# Tuning a nanobody against a bacterial A/B barrel protein

The target, a bacterial stress responsive A/B barrel domain protein: MVNHIVLLKVRANVRPEVVEGLFGELEALRDKIPGITSFTGGPYSGPEGINKGFTHGFIMRFSDAGARDVYMDHPEHEVVKVRLREVLEAGPESLVAFDFEG

The starting binder, a 120-residue nanobody: EVQLVESGGGLVQAGGSLRLSCAASGFTFHLYVMTWYRQAPGKEREWVAAISKRGSTAYADSVKGRFTISRDNSKNTVYLQMNSLKPEDTAVYYCNVQILTSRRRVEDYWGQGTQVTVSS

The site was a largely helical stretch of the target, Gly66 to Val82, plus a neighboring patch around Pro34. It mixed nonpolar residues (Val70, Pro75) with acidic ones (Asp69, Asp73, Glu76, Glu78).

All structures here, and all gains, losses and ties, were computed rather than measured. Each trial mutated the best binder so far, called the parent sequence. Numbering runs sequentially along each chain, not by an antibody scheme.

## Trial 1: Tyr32Trp/Met34Leu/Asp108Glu

The binder's Tyr32 rested on target Pro75, while Met34 and Asp108 made no lasting contact. Together, the mutations boosted predicted affinity and were carried forward.

Trp32 still lay against Pro75, and binder Trp47 reached target Gly35. A broader ring may cover proline better, but no single mutation could be credited.

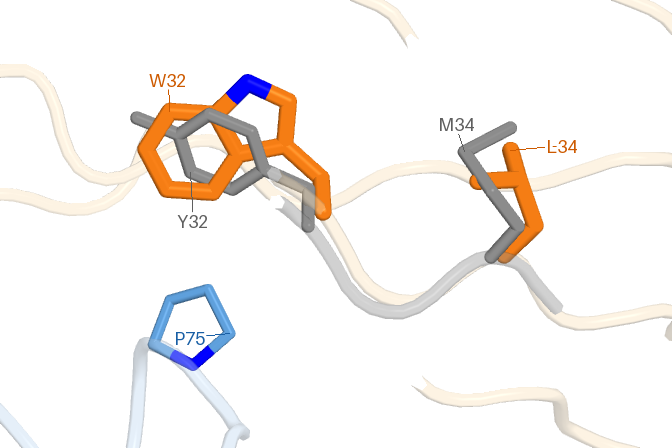
Tyr32Trp and Met34Leu with target Pro75; old side chains are gray, new ones orange and target residues blue. In every panel, a dashed line is a polar contact in that particular model; the discussion ignores those that don't recur across predictions.

## Trial 2: Leu100Tyr/Arg105Lys/Val106Ala

In CDR3, Leu100 met target Glu78, Arg105 grazed Val79, and Val106 contacted Pro75 and Glu76. The computed call on binding was strongly unfavorable.

Tyr100 spread across target Pro75, Glu78 and Val79, but Ala106 lost Glu76, and binder Gln98 lost its hydrogen bond to target His74. Extra aromatic contact apparently could not offset those losses.

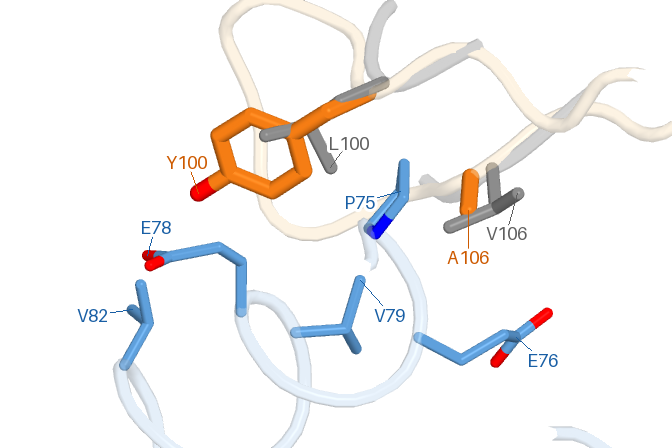
Leu100Tyr and Val106Ala with target Pro75, Glu76, Glu78, Val79 and Val82.

## Trial 3: Phe29Asp

Phe29, in CDR1, had no steady partner on the target. The models suggested that this variant may well bind more tightly than the parent sequence, and it was kept.

Asp29 made no contact either, but binder Val33 shifted from target Asp73 toward Pro75, and Ser56 and Ala58 replaced Ser52 against target Val70. The benefit was presumably indirect, perhaps through loop shape.

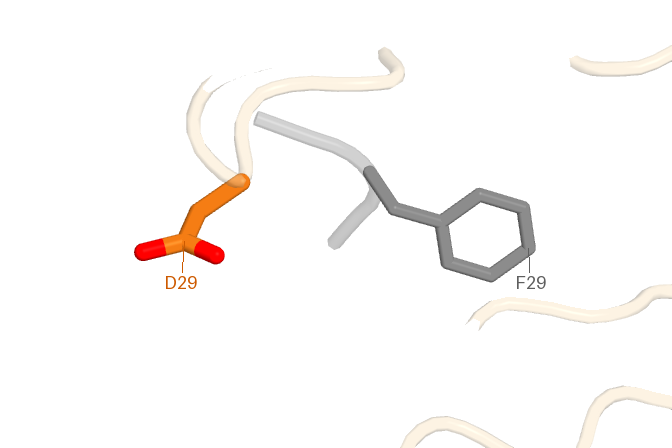
Phe29Asp, with the old binder laid onto the new pose and no target residue close enough to draw.

## Trial 4: Ser102Arg/Arg103Ala

Neither CDR3 residue consistently touched the target, although Arg103 had initially paired with target Glu86. Predicted binding after the mutations was about unchanged, so the parent sequence stayed.

Both replacements also stood clear, while binder Trp32 picked up target Asp73. Moving a charge along this part of the loop seemed to matter little.

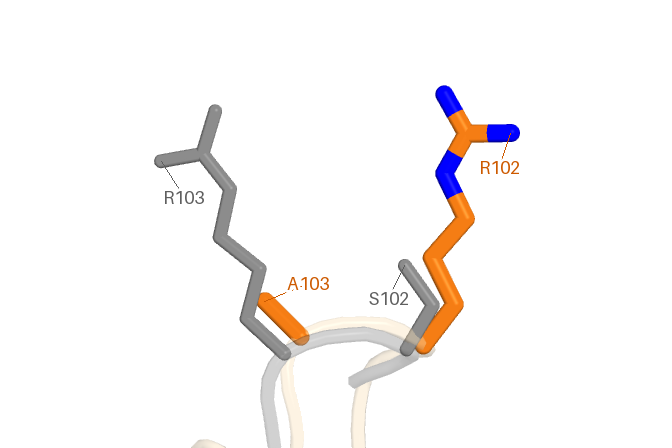
Ser102Arg and Arg103Ala, with no target residue close enough to draw.

## Trial 5: Trp32Tyr/Arg104Gly/Glu108Asp

Binder Trp32 contacted target Pro75 and Glu78, Arg104 contacted Val82, and Glu108 had no steady partner. The variant's modelled affinity roughly matched the parent sequence, which was retained.

Tyr32 only brushed target Asp73 and Pro75, and Gly104 hardly reached Val79. The lost packing was apparently dispensable, weakening the case for tryptophan as the source of the first gain.

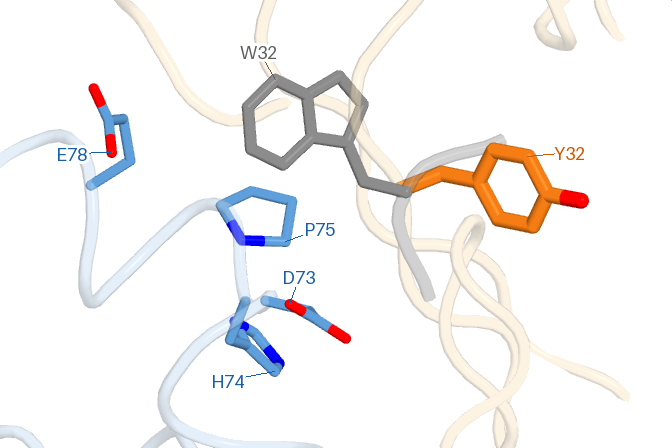
Trp32Tyr with target Asp73, His74, Pro75 and Glu78.

## Trial 6: Val33Arg/Ala50Met

Binder Val33 sat against target His74 and Pro75, and Ala50 lightly touched Pro34 and Val70. The expected effect on binding was a large reduction.

Arg33 hydrogen-bonded to target His74 but left Pro75, and Met50 packed against Pro34 and Val70. Binder Ser52 and Ala58 lost their packing on target Asp73 and Ala67, suggesting that the added bulk displaced CDR2.

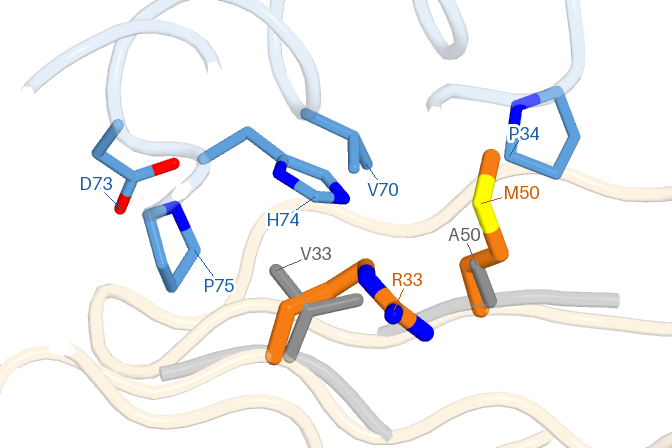
Val33Arg and Ala50Met with target Pro34, Val70, Asp73, His74 and Pro75.

## Trial 7: Trp32Tyr/Arg103Ala

Binder Trp32 lay on target Pro75 and Glu78, while Arg103 had no stable contact. The pair of mutations largely spared predicted affinity and was not adopted.

Tyr32 just skimmed Pro75, and binder Gln98 gained a hydrogen bond to the backbone of target Lys32. Either aromatic seemed acceptable at binder position 32.

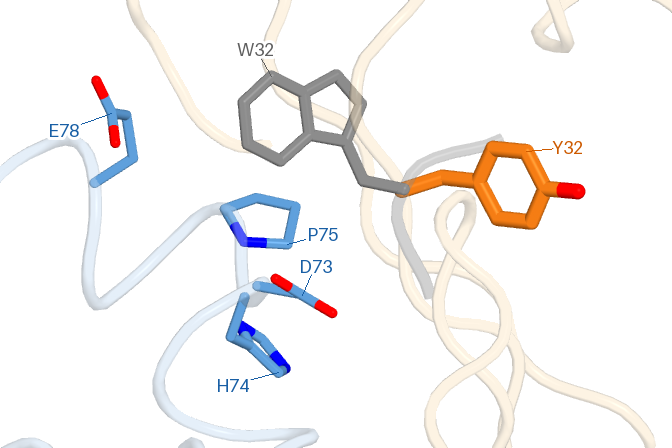
Trp32Tyr with target Asp73, His74, Pro75 and Glu78.

## Trial 8: Lys53Ser/Ser102Arg

Neither Lys53 in CDR2 nor Ser102 in CDR3 was steadily engaging the target. The computed verdict on binding was favorable, and this became the parent sequence.

The new residues made no direct contact, but binder Trp47 regained target Gly35, and Gln98 bonded to the target's Lys32 backbone. That bond had also appeared in the neutral trial 7, so the contacts did not fully explain the gain.

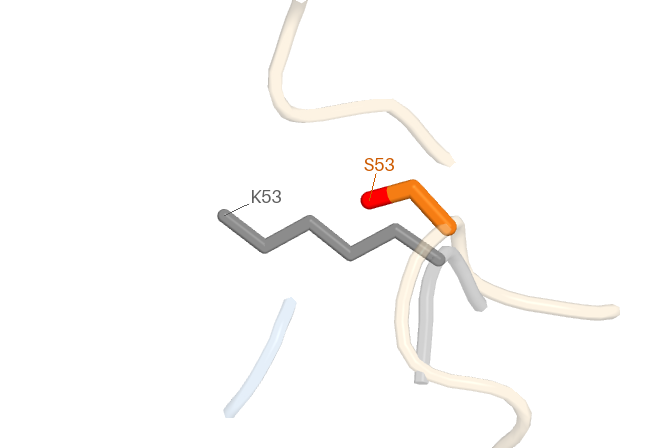
Lys53Ser, with no target residue close enough to draw.

## Trial 9: Leu31Val/Ser52Arg/Leu100His

Binder Leu31 and Leu100 both contacted target Pro75 and Glu78. Leu31 also reached Asp73, to which Ser52 hydrogen-bonded. By prediction, this variant may well bind far less tightly than the parent sequence.

No reliable binding arrangement emerged. Arginine may have been too long for serine's place, or the leucine packing may have been missed.

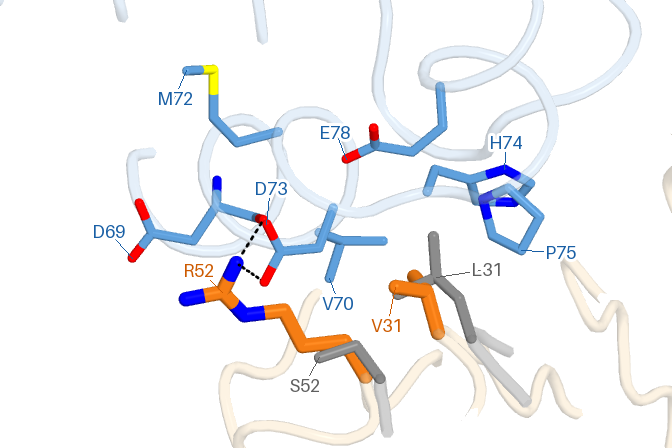
Ser52Arg and Leu31Val with target residues including Asp69, Asp73, Pro75 and Glu78.

## Trial 10: Arg54Glu

Arg54, in CDR2, formed a salt bridge with target Asp73. Modelled binding after the mutation was sharply reduced.

The variant could not be placed on the target with confidence. This lone mutation probably turned attraction into repulsion by setting one carboxylate beside another.

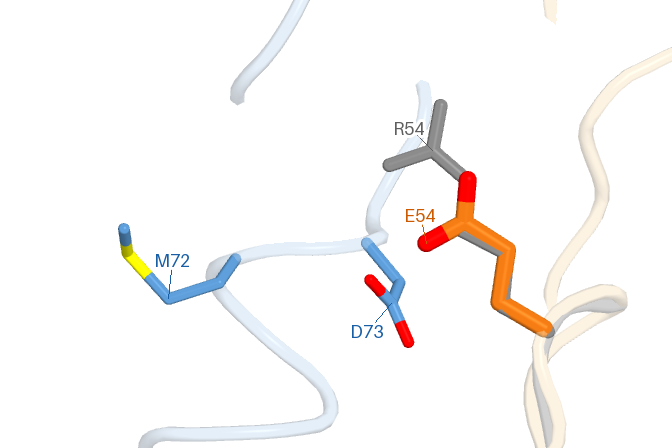
Arg54Glu, laid onto the earlier design's pose, with target Met72 and Asp73.

## Trial 11: Leu31Val/Ala58Pro/Leu100Trp

Both binder leucines bordered target Pro75 and Glu78, and Ala58 nestled against Ala67 and Val70. Predicted affinity fell far below that of the parent sequence.

The models offered no trustworthy complex. Proline could have distorted the binder's strand, tryptophan could have crowded the target, or valine could have fallen short.

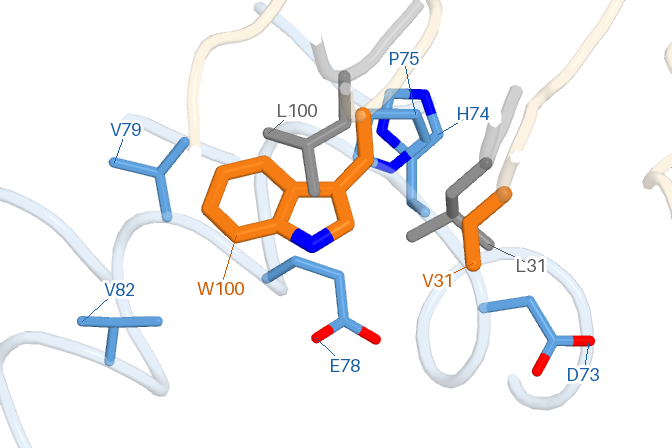
Leu100Trp and Leu31Val with target residues including Asp73, Pro75, Glu78 and Val79.

## Trial 12: His30Leu/Leu34Ile/Ser56Asn

Binder His30 and Leu34 stood clear of the target, while Ser56 touched target Asp69 and Val70 and hydrogen-bonded to Asp73. The computed effect on binding was about neutral, leaving the parent sequence in place.

Asn56 gave up Val70 but kept Asp69 and the hydrogen bond, suggesting that another small donor could serve.

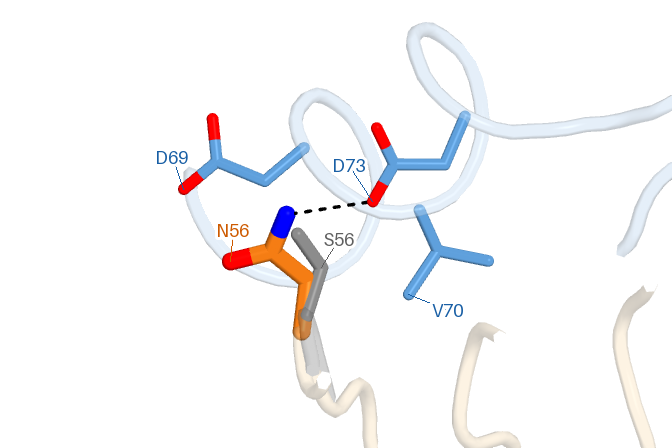
Ser56Asn with target Asp69, Val70 and Asp73.

## Trial 13: Leu31Val/Ala50Ile/Ala58Gly

Binder Leu31 spanned target Asp73, Pro75 and Glu78, Ala50 grazed Pro34 and Val70, and Ala58 met Ala67 and Val70. The mutations compromised predicted affinity.

Ile50 packed against Pro34 and Val70, but Val31 kept only Pro75, and Gly58 scarcely touched Val70. Binder Val33, Trp47 and Gln98 also lost contacts. Filling one spot while hollowing out two others likely spoiled the fit.

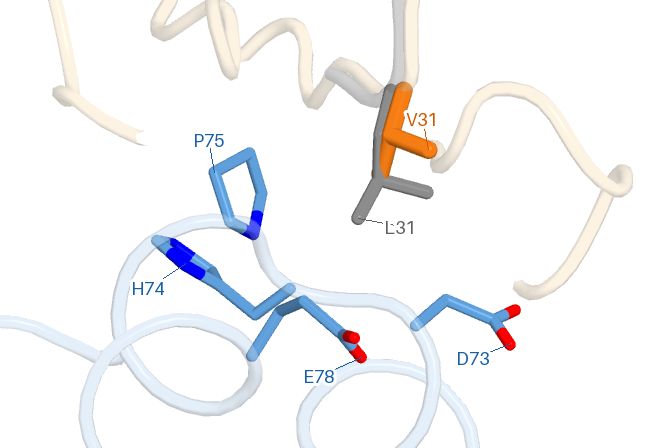
Leu31Val with target Asp73, His74, Pro75 and Glu78.

## Trial 14: Tyr59Phe

Binder Tyr59 made glancing contact with target Asp64. The computed call on binding was roughly neutral, and the mutation was not kept.

Phe59 made the same faint contact, so the hydroxyl appeared to contribute little.

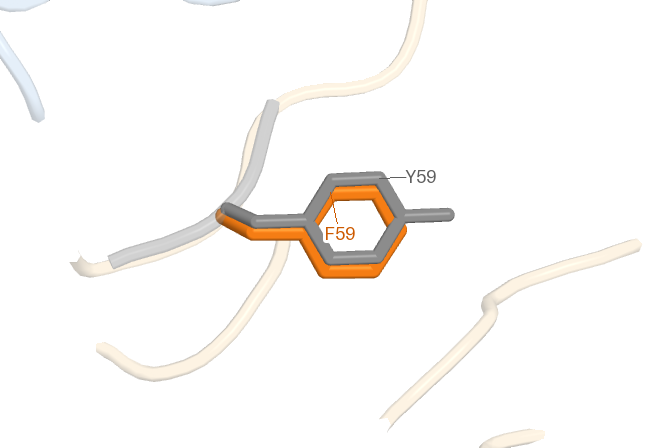
Tyr59Phe, with no target residue close enough to draw.

## Trial 15: Leu31Tyr/Val33Tyr/Val106Arg

These binder residues surrounded target Pro75, with Val33 also touching Val70 and His74. The variant was predicted to bind much less tightly than the parent sequence.

Its position on the target was uncertain. Three larger side chains plausibly overfilled the space around the proline.

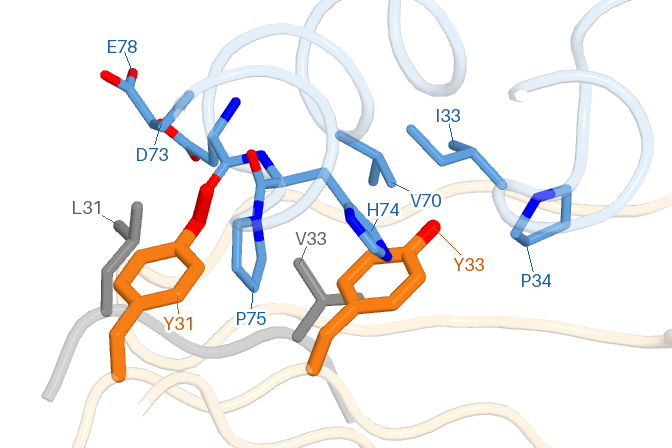
Val33Tyr and Leu31Tyr with target residues including Val70, His74, Pro75 and Glu78.

## Trial 16: Thr35Ile

Binder Thr35 only just reached target Pro34. Expected binding after the mutation was essentially unchanged, and the parent sequence stood.

Ile35 packed against Pro34, but binder Trp47 lost target Gly35, and Gln98 lost its bond to the target's Lys32 backbone. These changes may have cancelled out.

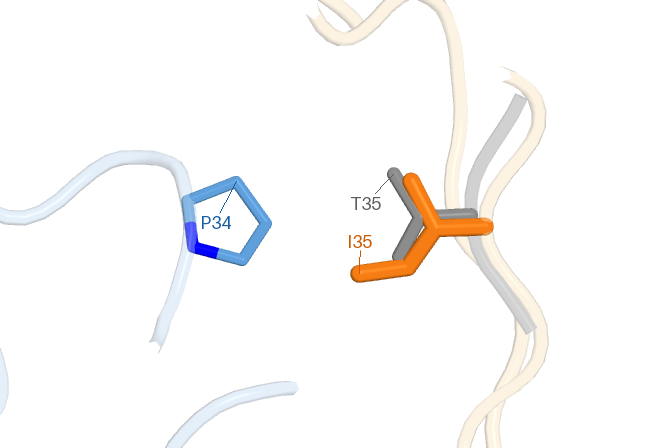
Thr35Ile with target Pro34.

## Trial 17: Leu31Lys/Ala58Asn/Val106Lys

Binder Leu31 covered target Asp73, Pro75 and Glu78, Ala58 met Ala67 and Val70, and Val106 met Pro75 and Glu76. Modelled affinity decreased steeply relative to the parent sequence.

Lys31 and Lys106 formed salt bridges with target Glu78 and Glu76, and Asn58 hydrogen-bonded to the target's Pro34 backbone. However, both lysines left Pro75, and Lys106 approached the like-charged target Lys32. The polar gains apparently did not repay the lost packing and added repulsion.

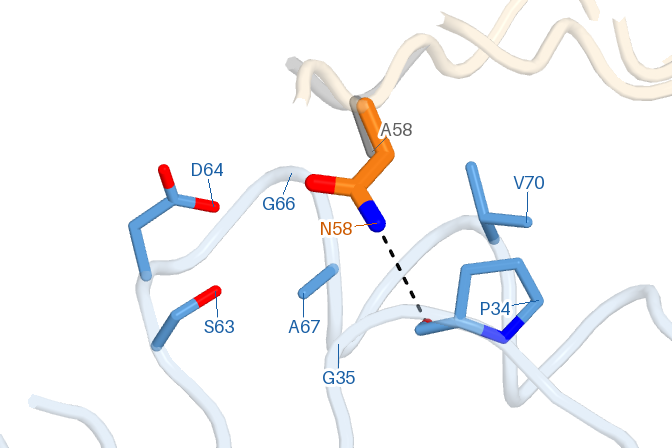
Ala58Asn with target residues including Pro34, Gly66, Ala67 and Val70.

## What this target wants

The best design came from trial 8: EVQLVESGGGLVQAGGSLRLSCAASGFTDHLWVLTWYRQAPGKEREWVAAISSRGSTAYADSVKGRFTISRDNSKNTVYLQMNSLKPEDTAVYYCNVQILTRRRRVEEYWGQGTQVTVSS

It carried Phe29Asp/Tyr32Trp/Met34Leu/Lys53Ser/Ser102Arg/Asp108Glu and had a confidently modelled interface, with predicted binding far better than at the start.

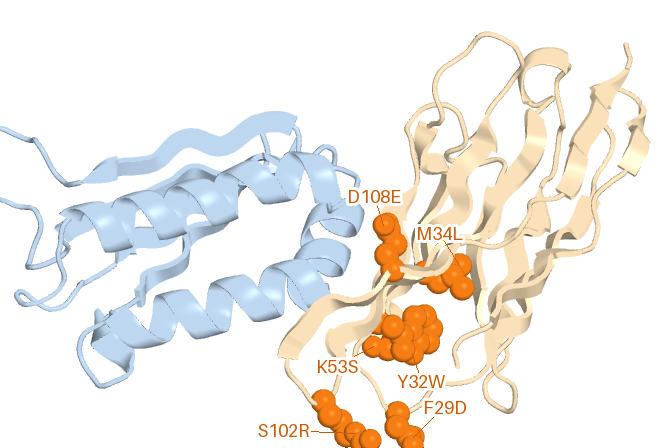
The final complex, with the target pale blue, the binder pale orange and side chains that differ from the start as orange spheres.

The predictions favored modest aliphatic side chains around target Pro75: binder Leu31, Val33, Leu100 and Val106. They also favored small residues at binder positions 50 and 58, beside target Val70. Every variant altering these six positions lost ground, though none was mutated alone.

Target Asp73 was best served by a positive charge and small hydrogen-bond donors: binder Arg54, Ser52, and serine or asparagine at 56. Binder Gln98 bonded to target His74 and the Lys32 backbone, and Trp47 covered target Pro34 and Gly35. Binder Lys64 and Arg104 added salt bridges to target Asp64 and Glu78, although Arg104 had earlier seemed dispensable.

The predictions argued against an acid facing target Asp73, extra bulk in the center, and trading packing on Pro75 for salt bridges. They favored preserving that core and varying the positions around it.